Designing an antibody Fv against a HicB-like antitoxin

The surface this antibody covers on the HicB-like antitoxin of toxin-antitoxin system domain-containing protein is one face of a helix, together with the strands and loops beside it. Along the helix, charged side chains border a small hydrophobic patch.

Target sequence: MPRAFNVIIERDSEGYYVASVPELRGCHTQAKSLDTLMKRIREAIELCLEVEGETMPSQEFIGIQRVWVETASSHF

Starting design: VH: EVQLVESGGGLVQPGGSLRLSCAASGFNIRRSSMHWVRQAPGKGLEWVASIYAKGGSTYYADSVKGRFTISADTSKNTAYLQMNSLRAEDTAVYYCARGEYSRRTGSLRFYWGQGTLVTVSS VL: DIQMTQSPSSLSASVGDRVTITCRASQSIGNDLAWYQQKPGKAPKLLIYSASTLESGVPSRFSGSRSGTDFTLTISSLQPEDFATYYCQQVDFFETTFGEGTKVEIK

Here is the predicted structure of the unmutated complex.
């Protein structure tokens, strides 16, 4: 059965695209173009799923929301 | 126990060709990413190529694109690096490496072979 | 490509010294950084993965830390067997990048 994963895509000041997958710890990759990035992150997800003996909890996807807050200094 | 054994290195003239092998045991290369990393004498480590055998995808450093081809034979659990149009600057120890992912820790680690020397000279 | 700027390129130290080696990534890589030790004629040996996690069998005098895109390898008390070249690696499933290396020599 096909299964969907959320991919967060960011672009640095050098023009590189970085992809990460919140549901899979450490599932990251990068590329110079979005087309290449999407191919790589799909493959990275597949590699992360090849690990035997670990169950992956299934949760209902509701959405992703960006929230803006003001701070006296930046921190995360 | 995971083992990677490189072979096929040697002396070759500029413009020549050479095929490196990386025989893997203790894991299935079809379910892993496999890499070649080289180190020229007295220099640092340089990534060369990667393959994801199950997906059929290959990736190359700009310095070797068009000249080198990474491949895998999953029935022999072996990865290969076909090197064509060799130049003096390709002289290096060539390491085979496996990318090992742990979902529990979220870590990706490289497991390395011992390397095979390629010398390109007249 | 992600660039890994490693410094210093070499250093001289005595047994017992505290040694610090740094790598800076050109962009955020999270904790996807490894540290290696390499001696002449040998394959790189993993010391630290995930920026700060000590590999099994590695002495506790080695430690790694991260501040943003700056990564540090520390040897708290240098031993004779620690004279070697050290590399950082930005770890990725496909394209990976290494620092230029730091040679640690006897003073």
């Amino acid at each position: 059965m096909p299964r969907a994963f959320n991919v967060i895509i960011e672009r640095d000041s050098e023009g590189y695209y970085v992809a990460s997958v919140p549901e899979l710890r450490g599932c990251h990759t990068q590329a110079k173009s979005l087309d290449t990035l999407m191919k790589r992150i799909r493959e990275a997800i597949e590699l992360c799923l090849e690990v035997e003996g670990e169950t992956m909890p299934s949760q209902e996807f509701i959405g992703i929301q960006r929230v803006w807050v003001e701070t006296a200094s930046s921190h995360f | 126990e995971v083992q990677l054994v490189e072979s096929g290195g040697g002396l070759v003239q500029p413009g020549g060709s050479l095929r490196l092998s990386c025989a893997a045991s203790g894991f299935n290369i079809r379910r892993s990413s496999m890499h070649w990393v080289r180190q020229a004498p007295g220099k640092g480590l340089e990534w060369v190529a990667s393959i994801y055998a199950k997906g059929g995808s290959t990736y190359y450093a700009d310095s070797v694109k068009g000249r080198f081809t990474i491949s895998a034979d999953t029935s022999k659990n072996t990865a290969y690096l076909q090197m064509n149009s060799l130049r003096a600057e390709d002289t290096a120890v060539y390491y085979c490496a496996r990318g090992e992912y742990s979902r529990r820790t979220g870590s990706l680690r490289f497991y390395w072979g011992q390397g095979t020397l390629v010398t390109v000279s007249s | 490509d992600i660039q890994m700027t490693q410094s210093p390129s070499s250093l001289s130290a005595s047994v017992g010294d505290r040694v610090t080696i740094t790598c800076r990534a050109s962009q955020s890589i999270g904790n996807d950084l490894a540290w290696y030790q390499q001696k002449p004629g040998k394959a790189p040996k993993l010391l630290i993965y995930s920026a700060s996690t000590l590999e099994s069998g590695v002495p506790s005098r080695f430690s790694g830390s991260r501040s943003g895109t700056d990564f540090t390898l520390t040897i708290s008390s240098l031993q004779p067997e620690d004279f070697a070249t050290y590399y950082c690696q930005q770890v990725d499933f496909f394209e990976t990048t290494f620092g230029e290396g730091t040679k640690v020599e006897i003073k």

Binder residues are marked HC (heavy chain) or LC (light chain) and numbered sequentially along each chain; unmarked residues belong to the target. Plausible as they may be, all structures and binding effects here are computed, not measured. Each mutant is built from and compared with the working design, the best so far.

1. Q: Suppose HC Arg104→Glu, HC Thr105→Tyr, LC Asp92→Ile and LC Phe93→Ser were present. Would the Fv become a poorer binder? A: Yes, a poorer one, by prediction. In the starting design, LC Phe93 rests against the target's Ala44, Leu47 and Cys48, LC Asp92 hydrogen-bonds to Thr29, and both HC residues bond to Arg25 through their backbones. Serine would cover little of that hydrophobic patch, but the mutant cannot be placed reliably on the target, and no single change can be blamed.

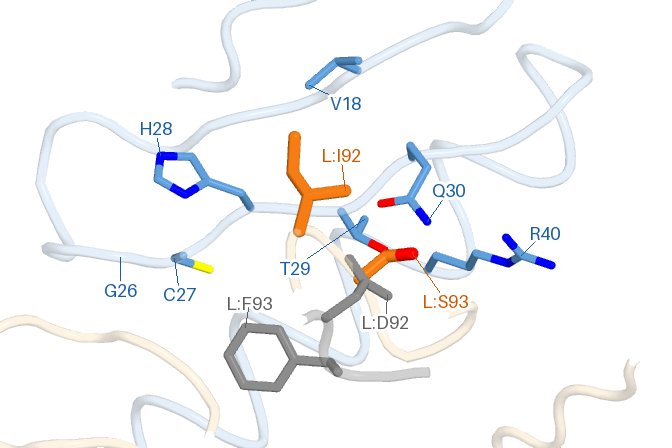
LC Phe93→Ser and LC Asp92→Ile, overlaid on the earlier pose, with old side chains gray, new ones orange, and target residues including Cys27, His28 and Thr29 blue. Dashes in these pictures mark polar contacts in a single prediction; a bond that most other predictions lack is treated as absent in the text.

2. Q: Do HC Arg104→Glu and LC Glu95→Gln undermine what the working design already does well? A: No, the mutant is predicted to keep pace. HC 104 loses its salt bridge to target Glu54 but keeps its backbone bond to Arg25, while LC 95 loses its salt bridge to Arg40. Neither charge pair seems essential. The changes are not carried forward.

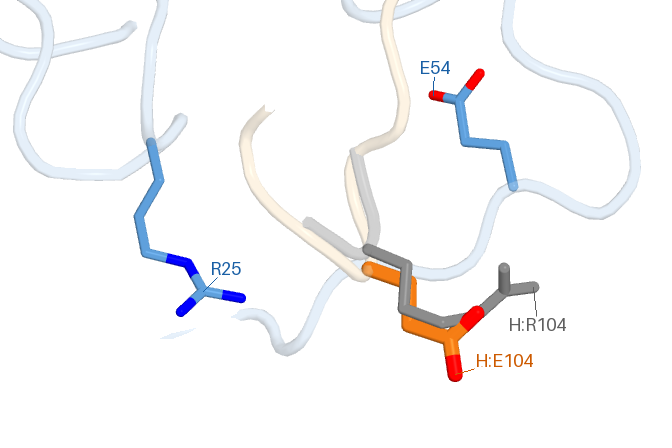
HC Arg104→Glu beside target Arg25 and Glu54.

3. Q: Is it true that HC Thr105→Gln, LC Gln27→Glu and LC Phe93→Thr would leave binding unaffected? A: No, predicted binding would drop. The new contacts are uncertain. Threonine may be too small to replace the LC Phe93 ring, and LC Glu27 may be repelled by nearby target Asp12, but these effects cannot be separated.

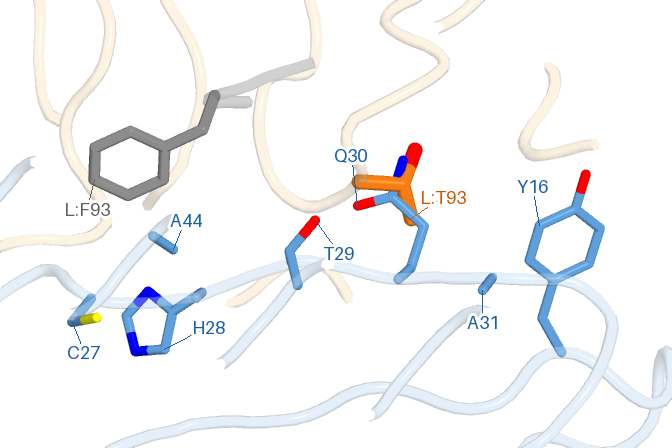
LC Phe93→Thr, overlaid on the earlier pose, with target Cys27, Thr29 and Ala44.

4. Q: Could HC Ser57→Asp, HC Tyr59→Phe, HC Tyr101→Phe and LC Phe93→His boost affinity for the target? A: No, they are expected to reduce it, and no dependable complex emerges. HC Ser57 and HC Tyr59 both hydrogen-bond to Glu43; the mutant gives one a like charge and strips the other of its hydroxyl. HC 101 also loses a hydroxyl, and LC 93 becomes more polar. Any of these could contribute.

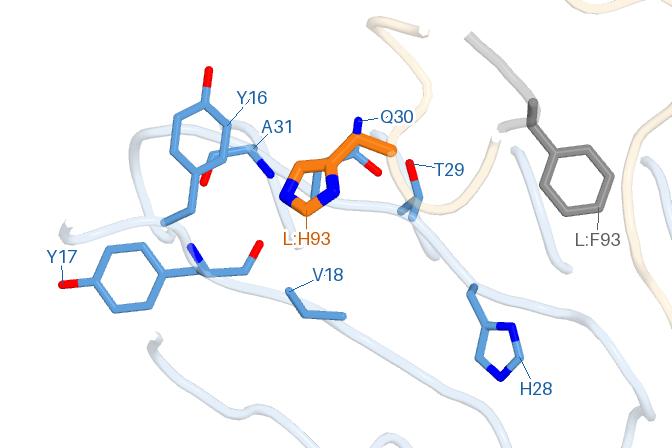
LC Phe93→His, overlaid on the earlier pose, with target His28, Thr29 and Gln30.

5. Q: Suppose the Fv carried HC Arg31→Ser, HC Ser57→Thr, HC Tyr59→Trp and LC Phe94→Thr. Would it become a poorer binder? A: Yes, it is modelled as poorer, with its placement unresolved. In the working design, LC Phe94 lies across Arg40, Glu43, Ala44 and Leu47, and HC Arg31 forms a salt bridge with Glu50. Shrinking both plausibly loosens the hold on the helix, though the other changes may matter too.

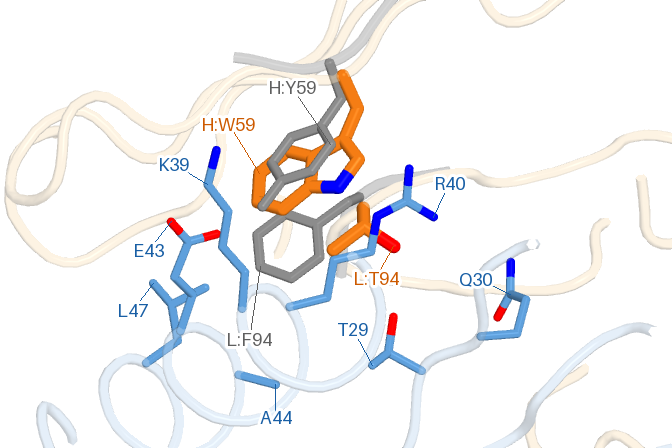
LC Phe94→Thr and HC Tyr59→Trp, overlaid on the earlier pose, with target Arg40, Glu43 and Leu47.

6. Q: Do HC Arg31→Gly, HC Ser32→Gly, HC Ser33→Ala and HC Tyr52→Asp undermine the working design? A: Yes, the prediction is that they do. HC Tyr52 normally leans on Glu43, Glu46 and Leu47 and hydrogen-bonds to Glu46. Aspartate would bring negative charge to this acidic stretch, and two glycines may slacken their loop, although there is no trustworthy structure to confirm either idea.

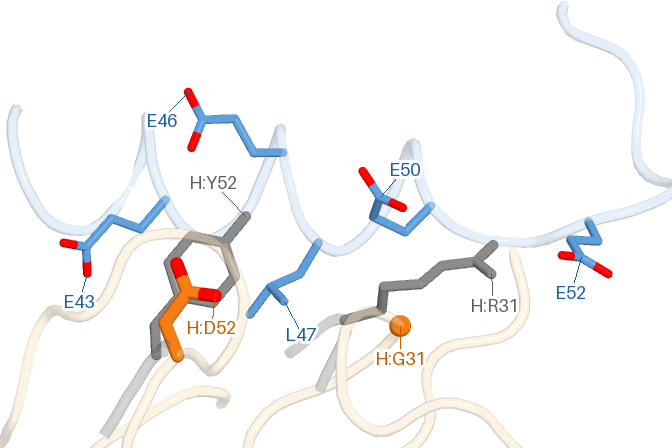
HC Tyr52→Asp and HC Arg31→Gly with target Glu43, Glu46, Leu47 and Glu50.

7. Q: Is it true that HC Tyr101→Leu alone would leave binding unaffected? A: No, computed binding would drop. The tyrosine contacts Arg25, Cys48 and Val51 and hydrogen-bonds to the Arg25 backbone. Leucine cannot make that bond and probably fills less of the space, though where this mutant sits is unclear.

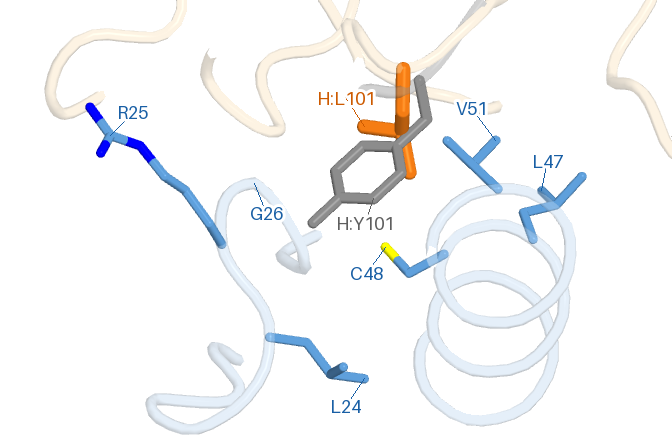
HC Tyr101→Leu with target Arg25, Cys48 and Val51.

8. Q: Could HC Ile29→Leu, HC Tyr101→Phe and HC Arg104→Ala boost affinity? A: No, predicted binding stays level. HC Phe101 loses the bond to Arg25 but settles against Gly26 and Cys48, and HC Arg103 also reaches Cys48, so the hydroxyl looks dispensable here. HC Ala104 gives up the Glu54 salt bridge and keeps its backbone bond. HC 29 makes no lasting contact either way. The starting design remains the working design.

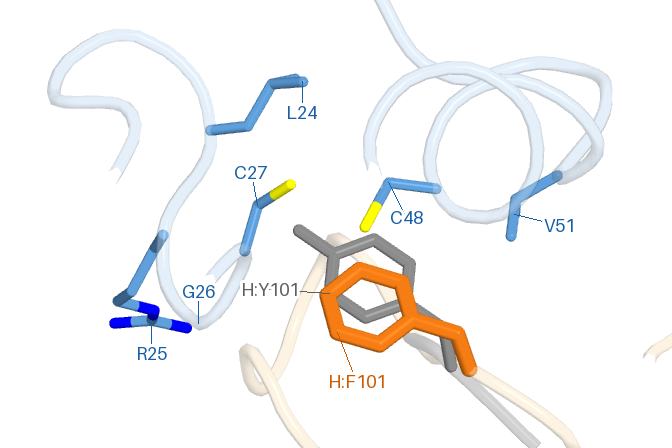
HC Tyr101→Phe with target Arg25, Gly26 and Cys48.

9. Q: Suppose LC Gly30→Phe were present. Would the Fv become a poorer binder? A: No, a better one, by prediction. Glycine offers the target no stable contact, whereas the new ring lies against Val18 and His28. It probably helps by burying strand surface next to the existing interface. This change enters the working design.

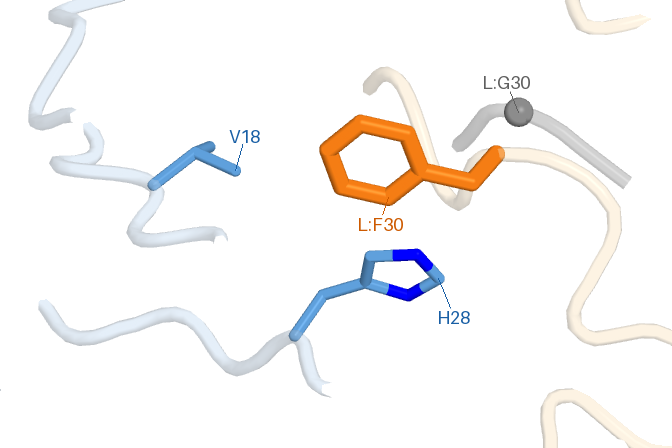
LC Gly30→Phe with target Val18 and His28.

10. Q: Does LC Phe93→Ile undermine what the working design does well? A: Yes, it is predicted to, and the complex is no longer well defined. This time the position is tested alone. Isoleucine is hydrophobic too, so the patch of Ala44, Leu47 and Cys48 seems to need the size and flat shape of the phenyl ring.

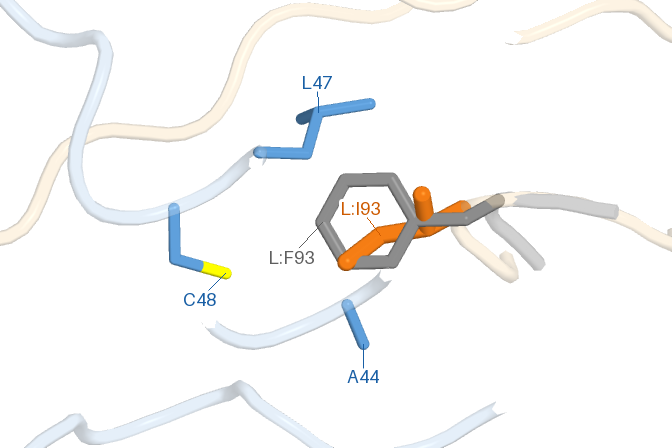
LC Phe93→Ile with target Ala44, Leu47 and Cys48.

11. Q: Is it true that HC Ser102→Asp and HC Leu108→Arg would leave binding unaffected? A: No, modelled binding would rise. Where leucine makes no persistent contact, HC Arg108 hydrogen-bonds to both the backbone and side chain of His28. HC Arg103 also gains contact with Val51 and Gly53, and LC Phe93 with Cys27. The long, hydrogen-donating arginine is the visible explanation, but HC Asp102 may help without touching the target. Both changes are kept.

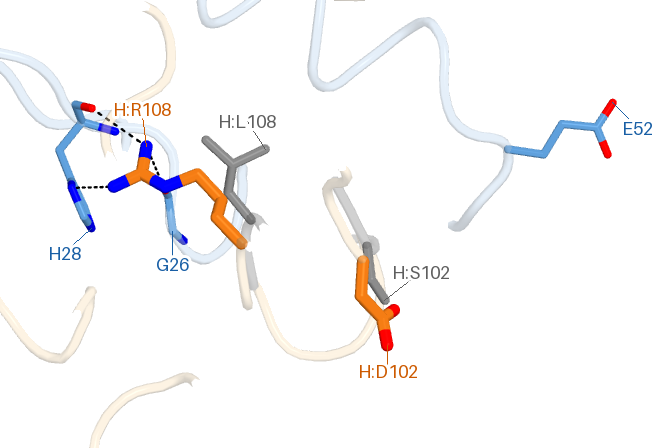
HC Leu108→Arg and HC Ser102→Asp with target Gly26, His28 and Glu52.

12. Q: Could HC Gly55→Arg and HC Tyr101→Leu boost affinity? A: No, they are expected to reduce it. Where glycine only grazes Glu43, HC Arg55 forms salt bridges with Glu46 and Glu50. However, HC Arg31 loses its own bridge to Glu50, and HC Tyr52 its packing against Glu46. HC Leu101 retains only Cys48, and HC Arg103 loses its bond to Val51. The new charge pairs apparently fail to cover these losses.

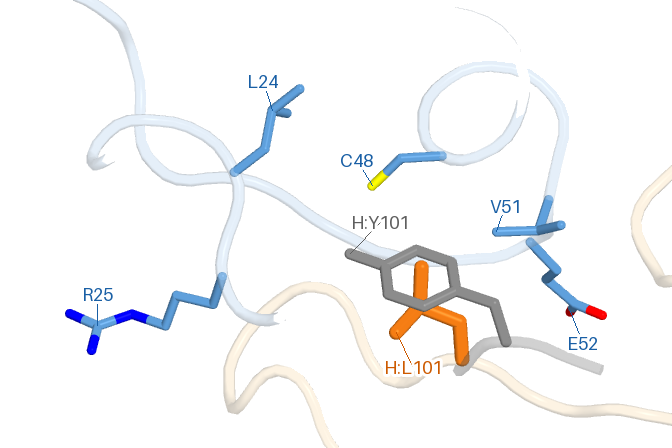
HC Tyr101→Leu with target Arg25, Cys48, Val51 and Glu52.

13. Q: Suppose HC Ser57→Tyr and HC Tyr59→Gln were introduced. Would the Fv become a poorer binder? A: Yes, a poorer one, as computed. Both hydrogen bonds to Glu43 disappear. HC Tyr57 bonds to Glu46 instead, HC Tyr52 shifts its bond from Glu46 to Glu50, and HC Arg108 lets go of the His28 backbone. The added ring may be displacing a well-seated neighbour.

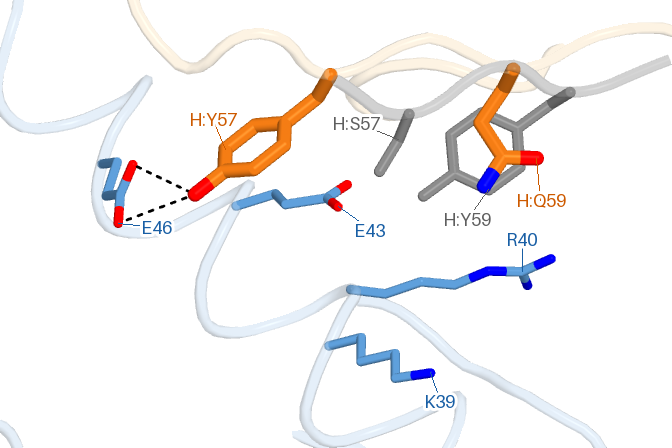
HC Ser57→Tyr and HC Tyr59→Gln with target Arg40, Glu43 and Glu46.

14. Q: Do HC Ser33→Ala, HC Tyr59→Gln and LC Phe30→Ile undermine the working design? A: No, predicted binding keeps pace, and the changes are set aside. HC 33 still only brushes Leu47, LC Ile30 holds His28 but not Val18, and HC Gln59 loses the Glu43 bond and most contact with Arg40. Since that glutamine is tolerated here, HC Tyr57 is the likelier problem in mutant 13.

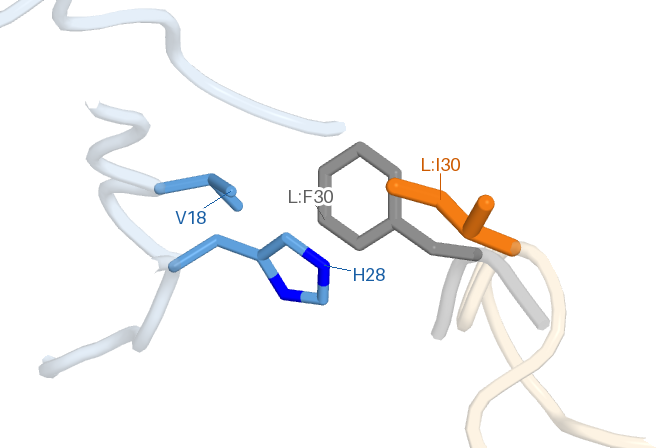
LC Phe30→Ile with target Val18 and His28.

15. Q: Is it true that HC Arg31→Lys, HC Arg103→Gln, LC Asp32→His and LC Glu95→Ile would leave binding unaffected? A: Yes, essentially unaffected in the prediction. Salt bridges to Glu50 and Arg40 go, as do several hydrogen bonds, including those from HC 103 to Val51 and Thr55. Meanwhile LC His32 keeps the His28 bond and adds one to the Gly26 backbone, and HC Ser57 reaches Lys39. Gains may offset losses, or the lost contacts may matter little. The working design stands.

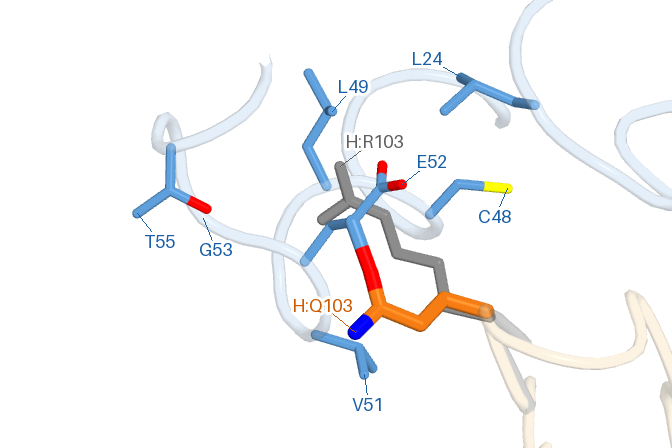
HC Arg103→Gln with target Val51, Gly53 and Thr55.

16. Q: Could HC Ser33→Met, HC Gly55→Arg and HC Tyr101→Leu boost affinity? A: Yes, they are expected to boost it. Only the methionine distinguishes this from mutant 12, so it earns the credit for the reversal. It presses against Leu47, which serine scarcely reaches, perhaps completing a hydrophobic cluster with HC Leu101, now on both Cys48 and Val51. HC Arg55 pairs with Glu46, despite lying near the like charge of Arg42. All three changes are carried forward.

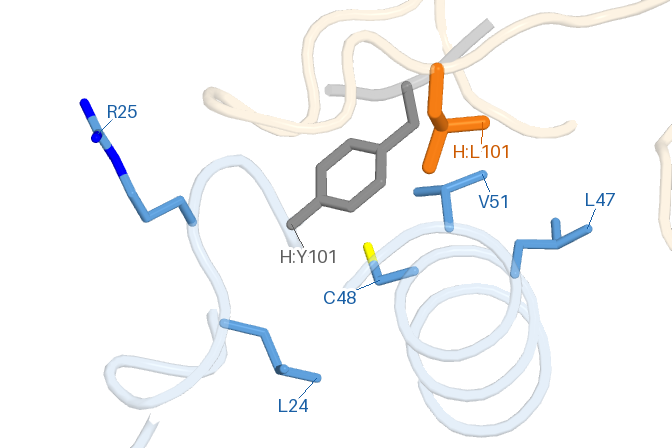
HC Tyr101→Leu with target Leu47, Cys48 and Val51.

17. Q: Suppose HC Ala53→Pro, HC Gly99→Leu, HC Arg104→Ala and LC Val91→Ile were present. Would the Fv become a poorer binder? A: No, it is modelled as a better one. HC 104 keeps its backbone bond to Arg25, and the other three make no consistent target contact before or after. HC Arg108 regains a bond to the His28 backbone lost in mutant 16, while LC Phe93 leaves Cys27. These contacts hardly explain the gain; firmer loops are one possibility. All four changes are kept.

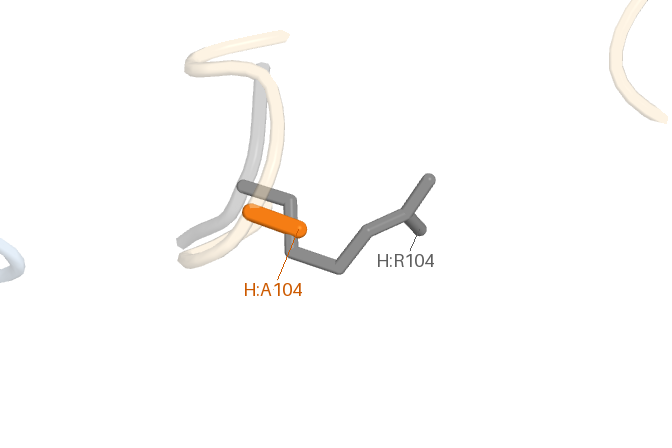
HC Arg104→Ala, with no target residue near enough to draw.

18. Q: Do HC Ser57→Trp, HC Tyr59→Val and LC Glu95→Tyr undermine what the working design does well? A: Yes, severely, according to the prediction. Both hydrogen bonds to Glu43 and the salt bridge to Arg40 vanish. HC Trp57 spreads over Glu43, Glu46 and Leu47, and HC Tyr52 again moves its bond to Glu50. As in mutant 13, crowding at HC 57 is a plausible cause, though it is never tested alone.

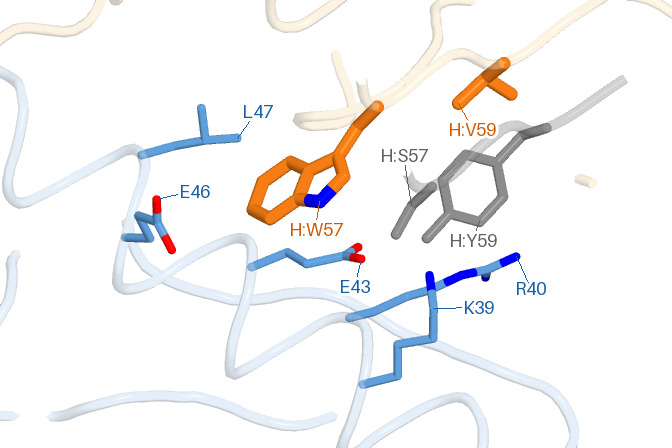
HC Ser57→Trp and HC Tyr59→Val with target Arg40, Glu43, Glu46 and Leu47.

The best design overall is mutant 17, which includes the changes from mutants 9, 11 and 16. It is predicted to bind far better than the start, with moderate confidence in the modelled interface.

Final design: VH: EVQLVESGGGLVQPGGSLRLSCAASGFNIRRSMMHWVRQAPGKGLEWVASIYPKRGSTYYADSVKGRFTISADTSKNTAYLQMNSLRAEDTAVYYCARLELDRATGSRRFYWGQGTLVTVSS VL: DIQMTQSPSSLSASVGDRVTITCRASQSIFNDLAWYQQKPGKAPKLLIYSASTLESGVPSRFSGSRSGTDFTLTISSLQPEDFATYYCQQIDFFETTFGEGTKVEIK

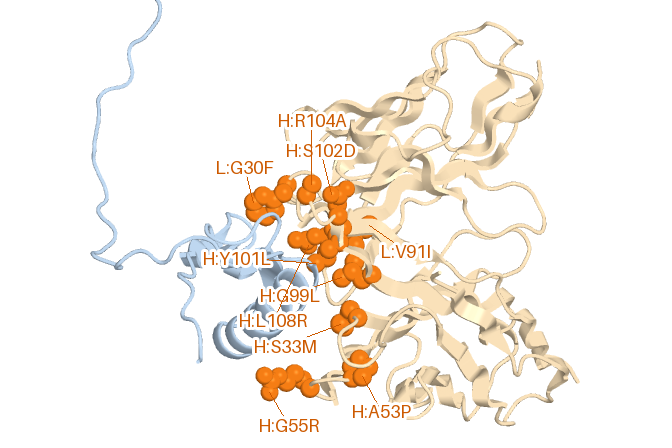
The whole final complex, with the target pale blue, the binder pale orange, and side chains that differ from the start as orange spheres.

What, then, does this target want from a binder? The predictions favor close hydrophobic cover around Ala44, Leu47, Cys48 and Val51. That means phenylalanine at LC 93, probably also at LC 94, and either an aromatic ring at HC 101 or leucine there supported by HC Met33. On the strands, they favor a hydrophobic side chain at LC 30 and hydrogen bonds to His28, as from HC Arg108.

Along the acidic side of the helix, they favor hydroxyl donors to Glu43 and Glu46, from tyrosine at HC 52 and a small serine at HC 57. Acidic replacements at these two positions and bulky rings at HC 57 appear only in mutants predicted to be poorer, as does every tested replacement of LC Phe93, so these are the changes to avoid. The salt bridges from HC 31, HC 104 and LC 95 appear expendable, and adding new ones does not by itself ensure better predicted binding.